Nanobody designs against a DprA winged helix domain-containing protein

The target is a DprA winged helix domain-containing protein from a Thermoprotei archaeon, possibly a single domain of it.

Target sequence: MIDPLKLLNTLHSLSAVDEARAVSLNQLSRILGVDPRELEEPLHILHAMEYVIIKGTRVYLSELGILKISSTFC

Starting nanobody, numbered sequentially along the chain: QVQLQESGGGLVQPGGSLRLSCAASGRTSGYYARSWFRQAPGKEREFVAVANLRSGRTFYADSVQGRFTVSRDDAKNTVYLQMNSLKPEDTAVYYCAILGSTSDGGFDTYWGQGTQVTVSS

Structure prediction before any mutation:
């Protein structure tokens, strides 16, 4: 399983901060070098805690997700 | 140091209802997401429902949307899964999970032991 915090940081690095900039699961799996199925659990954690918003096969950071990154790495 | 206890499983006829409970104990501060998963024999564990206790929002898998409802009793630190209009394909072991942030910025998950739900005539 990919560390959910690493996935959060990857979305931020890609500027996936709104629906227009949302990234696909396939794009994320290629960037991270993992099978798309390895993203399922970390995405569930982030989604359940409302750090990401999922639209079909695309995902982006919520406002809480952006704040989480700022509070963790500042 | 979080313990979860599921209960409420059993045998029910198609079209019937059950209510599952997931009582949490221990240090649950910061663990504000509660999830339900299920696993049928020979299949991968699948998402069923989640409640975010901070925002009050809930999300459901498409296969249970409109039939299952998550509710909570904060005084008992318990979440429930109300399952209506049950179908044979709902037969599985149901697991609850509690999710939260750790103090060093990471994430943590605790799982219950599971409760069997069987939908059969």
């Amino acid at each position: 399983m990919i560390d959910p915090l690493k996935l959060l940081n990857t979305l931020h690095s890609l500027s996936a901060v709104d629906e227009a900039r949302a990234v696909s699961l396939n794009q994320l799996s290629r960037i991270l070098g993992v099978d798309p199925r390895e993203l399922e659990e970390p995405l569930h954690i982030l989604h359940a805690m409302e750090y990401v918003i999922i639209k079909g096969t695309r995902v982006y950071l919520s406002e809480l997700g952006i704040l989480k990154i700022s509070s963790t790495f500042c | 140091q979080v313990q979860l206890q599921e209960s409420g499983g059993g045998l029910v006829q198609p079209g019937g209802s059950l209510r599952l409970s997931c009582a949490a104990s221990g240090r649950t501060s910061g663990y504000y997401a509660r999830s339900w998963f299920r696993q049928a024999p020979g299949k991968e564990r699948e998402f069923v429902a989640v409640a975010n206790l901070r925002s009050g929002r809930t999300f459901y898998a498409d296969s249970v949307q409109g039939r299952f409802t998550v509710s909570r009793d904060d005084a008992k630190n318990t979440v429930y899964l109300q399952m209506n209009s049950l179908k044979p394909e709902d037969t599985a072991v149901y697991y609850c999970a509690i999710l939260g942030s750790t103090s060093d910025g990471g994430f943590d998950t605790y799982w219950g032991q599971g409760t069997q739900v069987t939908v059969s005539s």

All structures and outcomes here are computed predictions, not laboratory measurements.

1. Binder Tyr32, in CDR1, rests against target Met49 and hydrogen-bonds to target Tyr51. Does Y32M raise, lower or preserve predicted binding? Result: Preserves it. Methionine makes no lasting target contact, so the tyrosine's interactions appear dispensable here. The starting design remains the reference, the design on which each replacement is made and against which it is judged.

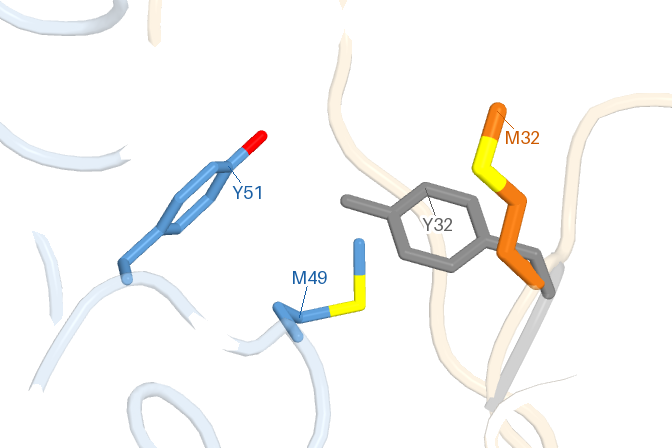
Y32M near target Met49 and Tyr51, with the old side chain gray, the new one orange and target residues blue. Dashes in these pictures mark polar contacts in a single prediction; the description keeps to bonds found in a majority of the models.

2. Binder Phe107, in CDR3, lies against target Pro4, Leu5, Leu46, Met49, Tyr51 and Lys68. Is F107L good or bad for predicted binding? Result: Good. Leucine gives up Leu46 and Lys68 but keeps the others. A smaller, branched side chain may fit this largely hydrophobic patch more comfortably than a ring. This design becomes the reference.

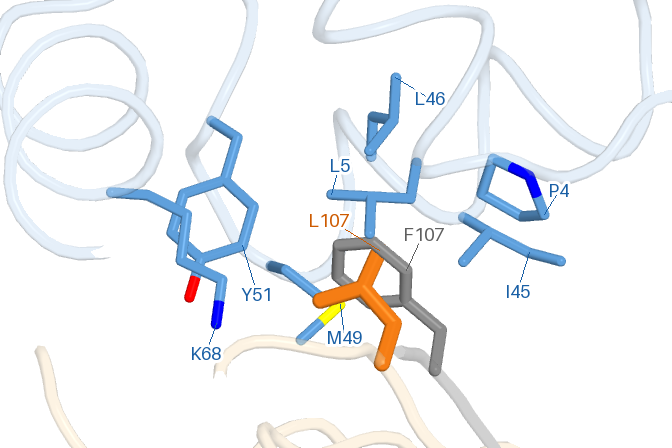
F107L among target Pro4, Leu5, Ile45, Leu46, Met49, Tyr51 and Lys68.

3. The reference retains Tyr32, which touches target Met49 and Tyr51. What is the predicted binding outcome of Y32N? Result: Greatly impaired binding. The complex cannot be modelled with confidence. Since methionine is tolerated, albeit in the starting design, this position may need a sizeable, partly nonpolar side chain more than a hydrogen bond.

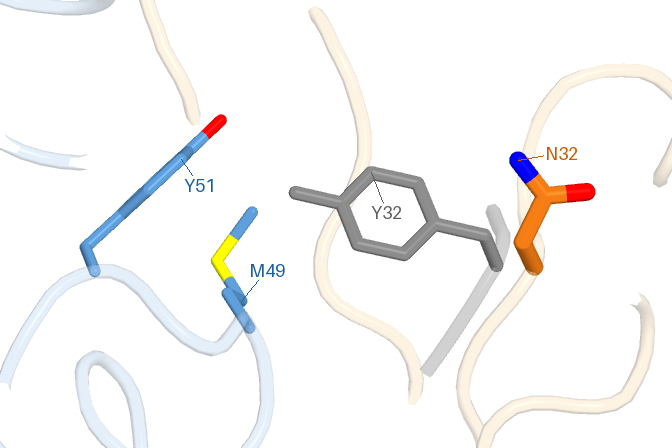
Y32N overlaid on the reference's pose, near target Met49 and Tyr51.

4. Binder Phe59, in CDR2, leans on target His47 and Glu50. Does F59W raise, lower or preserve predicted binding? Result: Lowers it. Tryptophan meets the same residues, so its extra bulk finds no new partner. The contacts alone do not explain the decline.

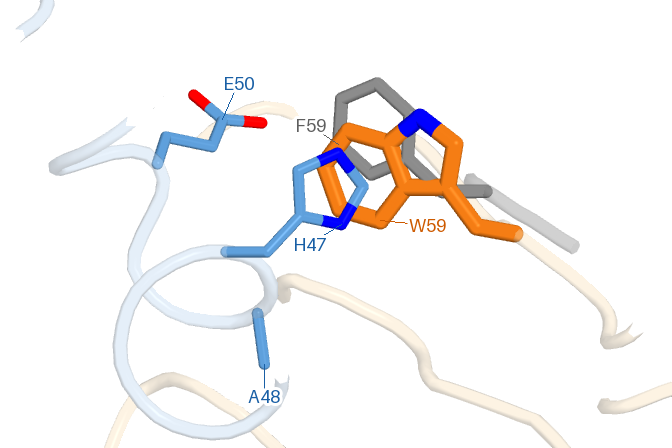
F59W beside target His47, Ala48 and Glu50.

5. The backbone of binder Gly105, in CDR3, hydrogen-bonds to target Lys68. Is G105L good or bad for predicted binding? Result: Very bad. No reliable binding arrangement emerges. Leucine may crowd the helix carrying Lys68, or deny CDR3 a backbone shape that glycine adopts easily.

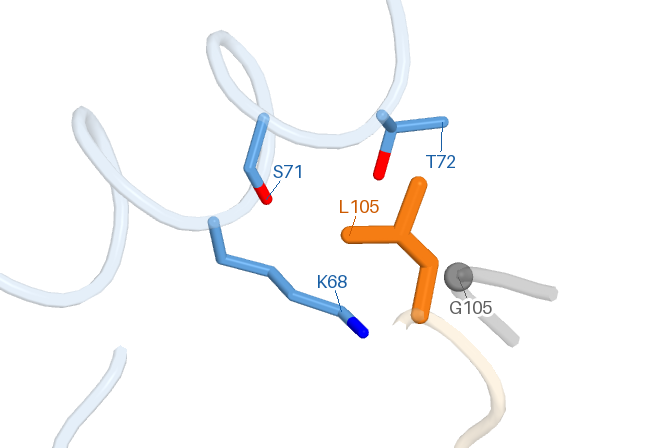
G105L overlaid on the reference's pose, near target Lys68, Ser71 and Thr72.

6. Binder Thr109, in CDR3, only grazes target Ile45. What is the predicted binding outcome of T109Q? Result: Greatly impaired binding. The nanobody's placement becomes uncertain. Losing so faint a contact hardly accounts for this, and threonine may instead help shape CDR3.

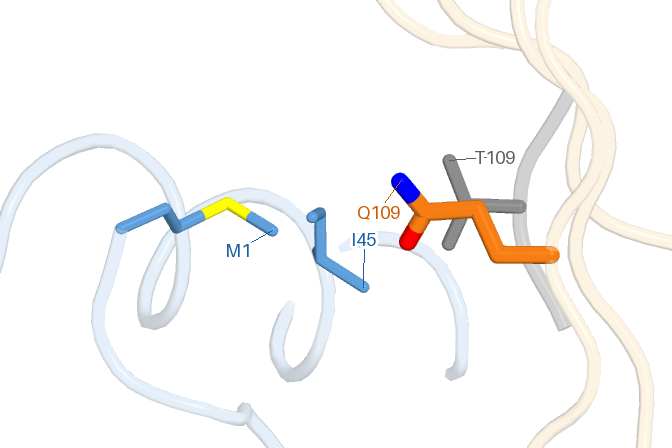
T109Q with target Met1 and Ile45.

7. Binder Arg57, in CDR2, forms a salt bridge with target Glu50. Does R57L raise, lower or preserve predicted binding? Result: Lowers it. Leucine has no consistent partner on the target, and the nanobody docks differently. The charge pair, which leucine cannot supply, probably helps orient the binder.

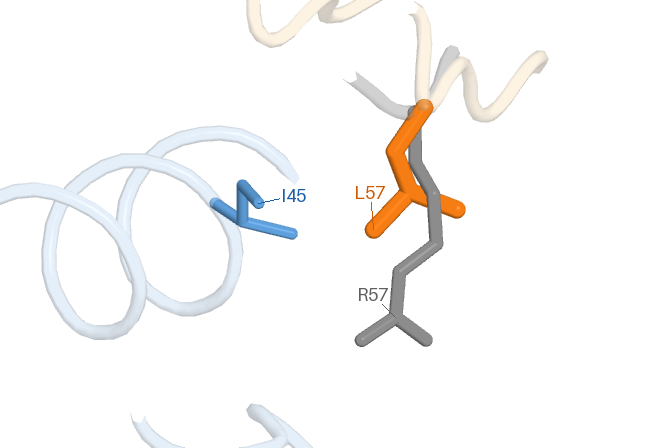
R57L near target Ile45, with the reference overlaid on the variant's pose.

8. Binder Ala33, in CDR1, sits against Ala48 on a target helix. Is A33Y good or bad for predicted binding? Result: Very bad. The prediction offers no dependable complex. Two alanines in contact imply a close approach, which probably leaves no room for a tyrosine ring.

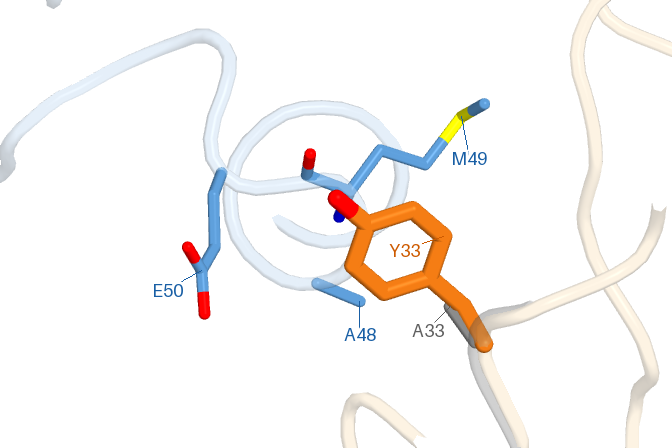
A33Y overlaid on the reference's pose, near target Ala48, Met49 and Glu50.

9. Binder Thr109 has only its faint contact with target Ile45. What is the predicted binding outcome of T109L? Result: Impaired binding. Leucine still just brushes Ile45, while binder Leu107 loses target Pro4. With both a polar and a nonpolar substitute faring worse, threonine's compact, branched shape may be what positions the loop.

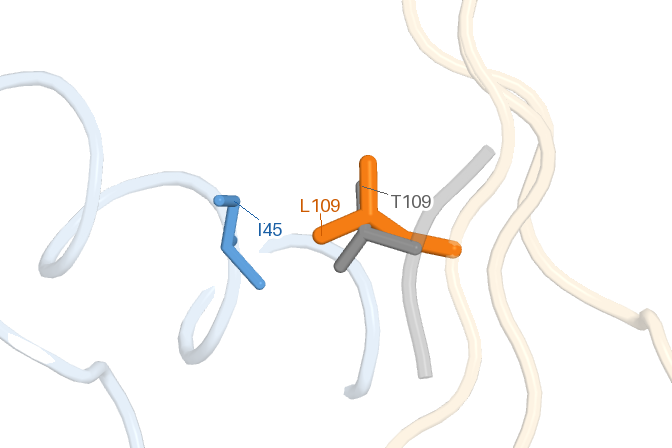
T109L beside target Ile45.

10. Binder Gly100, in CDR3, makes glancing contact with target Met49. Does G100A raise, lower or preserve predicted binding? Result: Lowers it sharply. No trustworthy bound structure is found. The contacts do not reveal why an added methyl group has so large an effect.

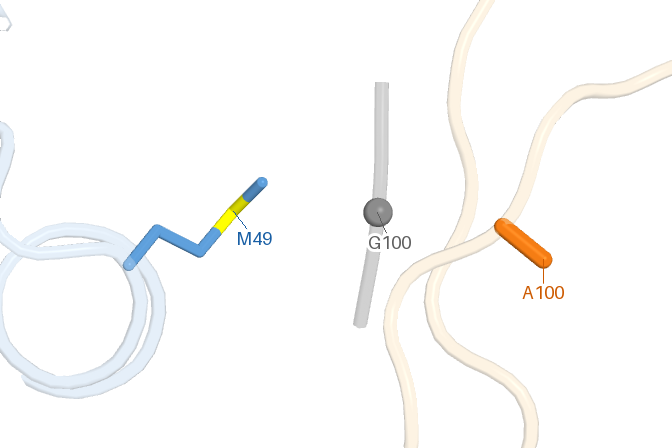
G100A overlaid on the reference's pose, near target Met49.

11. Binder Gly106, in CDR3, hydrogen-bonds through its backbone to target Lys68. Is G106A good or bad for predicted binding? Result: Bad. Alanine keeps no regular target contact and the nanobody shifts, with binder Ala33 leaving target Ala48 and binder Phe37 leaving target Glu41. Glycine's flexibility may be needed to present the backbone to Lys68.

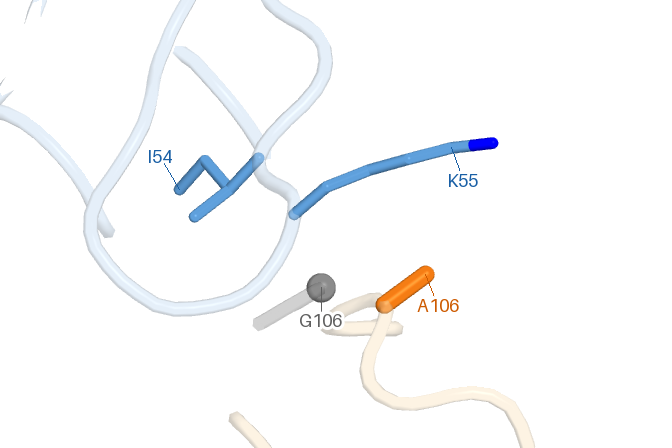
G106A near target Ile54 and Lys55, with the reference overlaid on the variant's pose.

12. Binder Thr102, in CDR3, lightly brushes target Lys68. What is the predicted binding outcome of T102N? Result: Essentially unchanged binding. Asparagine stays clear of the target, binder Gly106 loses its bond to Lys68, and binder Leu107 loses target Leu5. Position 102 seems peripheral, and these losses carry no evident cost. The replacement is not kept.

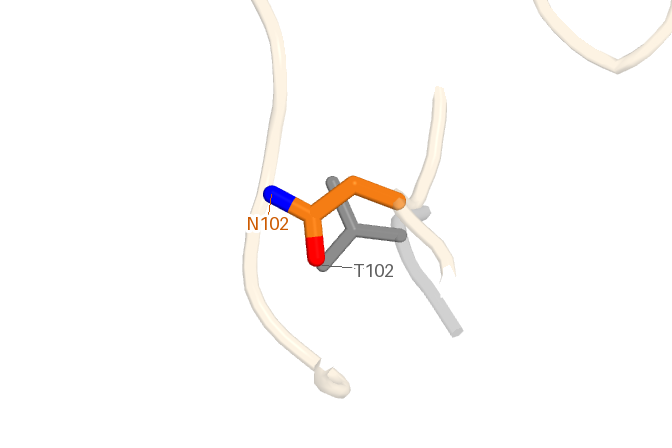
T102N, with no target residue close enough to be drawn.

13. Binder Ser101, in CDR3, hydrogen-bonds to target Tyr51 and Lys68. Does S101D raise, lower or preserve predicted binding? Result: Raises it greatly. Aspartate keeps the bond to Tyr51, presses against that residue and forms a salt bridge with Lys68. Binder Asn52 gains a hydrogen bond to target Glu50, although the Ala33 contact with target Ala48 and the Phe37 contact with target Glu41 lapse. The likely benefit is a negative charge placed where the lysine already lies within reach. This design, carrying F107L and S101D, becomes the reference.

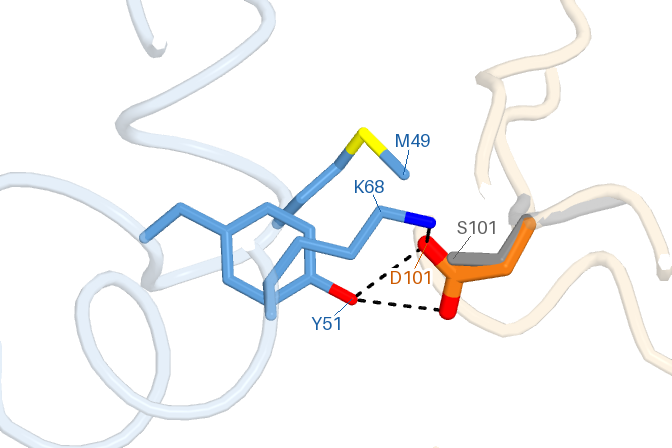
S101D with target Met49, Tyr51 and Lys68.

14. In the new reference, binder Gly106 still bonds through its backbone to target Lys68. Is G106P good or bad for predicted binding? Result: Very bad. Proline loses that bond and only skims target Leu5. Binder Asp101 gains packing against Lys68, but binder Leu107 loses Leu5 and binder Arg54 loses its hydrogen bond to the target's Met49 backbone. As with alanine, restricting the backbone here probably distorts CDR3.

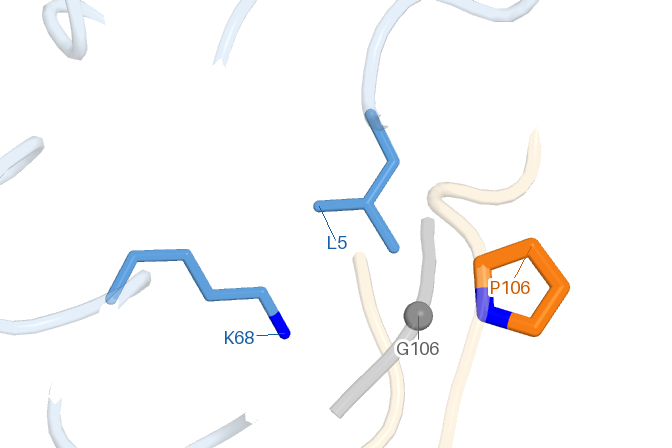
G106P near target Leu5 and Lys68.

15. Binder Ser55, in CDR2, hydrogen-bonds to Glu50 in a target loop. What is the predicted binding outcome of S55Y? Result: Greatly impaired binding. Tyrosine lies against target Glu50 and Leu64 without making that bond, and binder Arg54 loses its bond to the target's Met49 backbone. The added packing apparently cannot make up for the disturbed polar network.

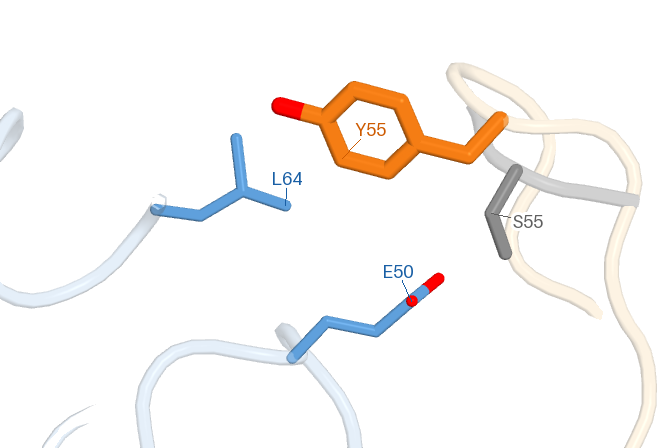
S55Y beside target Glu50 and Leu64.

16. Binder Gly100 remains in marginal contact with target Met49. Does G100S raise, lower or preserve predicted binding? Result: Preserves it. Serine's contact is equally faint. Binder Ala33 and Phe37 regain target Ala48 and Glu41, respectively, but binder Leu107 loses target Leu5, and binder Glu46 nears the like-charged target Glu40. These effects may cancel. Serine's tolerance argues against size alone explaining the alanine result, though the references differ. The replacement is not kept.

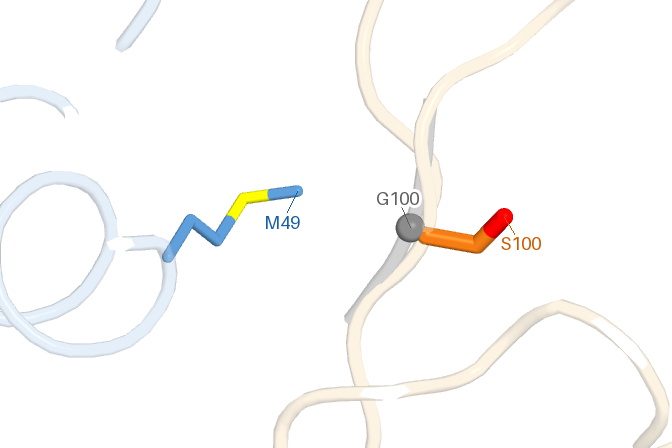
G100S near target Met49.

17. Binder Leu99, in CDR3, nestles against target Ile45 and Met49. Is L99M good or bad for predicted binding? Result: Good. Methionine keeps both partners, and binder Ala33 recovers its contact with target Ala48. A flexible, unbranched hydrophobic chain may let the nanobody settle more snugly on this helix. This design becomes the reference.

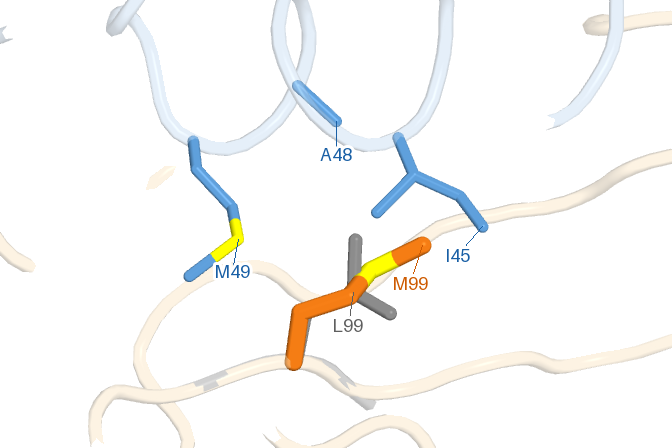
L99M with target Ile45, Ala48 and Met49.

The best design overall combines F107L, S101D and L99M, all in CDR3. Its interface is modelled with confidence, and its predicted binding is far better than that of the starting nanobody.

Final sequence: QVQLQESGGGLVQPGGSLRLSCAASGRTSGYYARSWFRQAPGKEREFVAVANLRSGRTFYADSVQGRFTVSRDDAKNTVYLQMNSLKPEDTAVYYCAIMGDTSDGGLDTYWGQGTQVTVSS

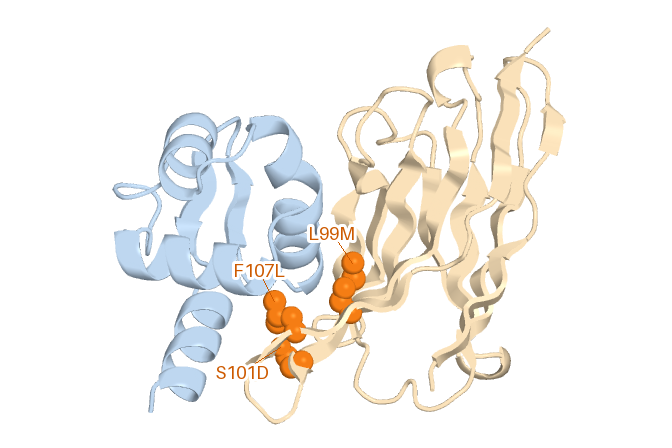
The whole final complex, with the target pale blue, the binder pale orange and side chains that differ from the start as orange spheres.

Against this target, the predictions favor medium-sized aliphatic side chains on the hydrophobic surface: methionine at binder position 99 for target Ile45 and Met49, and leucine at 107 for target Pro4, Leu5, Met49 and Tyr51. Beside that surface, they favor aspartate at 101 to engage target Tyr51 and Lys68, with glycines at 105 and 106 offering their backbones to the same lysine.

The target's loop is best met by polar CDR2 residues. Binder Asn52, Ser55 and Arg57 converge on target Glu50, while binder Arg54 bonds to target Tyr51 and the Met49 backbone. Along the adjoining helix, the predictions favor a small residue at binder position 33 opposite target Ala48, and phenylalanine at 59 against target His47. The framework also takes part, though no design tests it: binder Phe37 and Phe47 meet target His44, and binder Arg45 and Trp111 meet target Glu41.

The predictions discourage larger aromatic side chains at binder positions 33, 55 and 59, loss of the positive charge at 57, and replacement of Gly105, Gly106 or Thr109. Position 102 accepts asparagine, position 32 accepts methionine but not asparagine, and position 100 accepts serine but not alanine, so even a residue with little target contact is not necessarily free to change.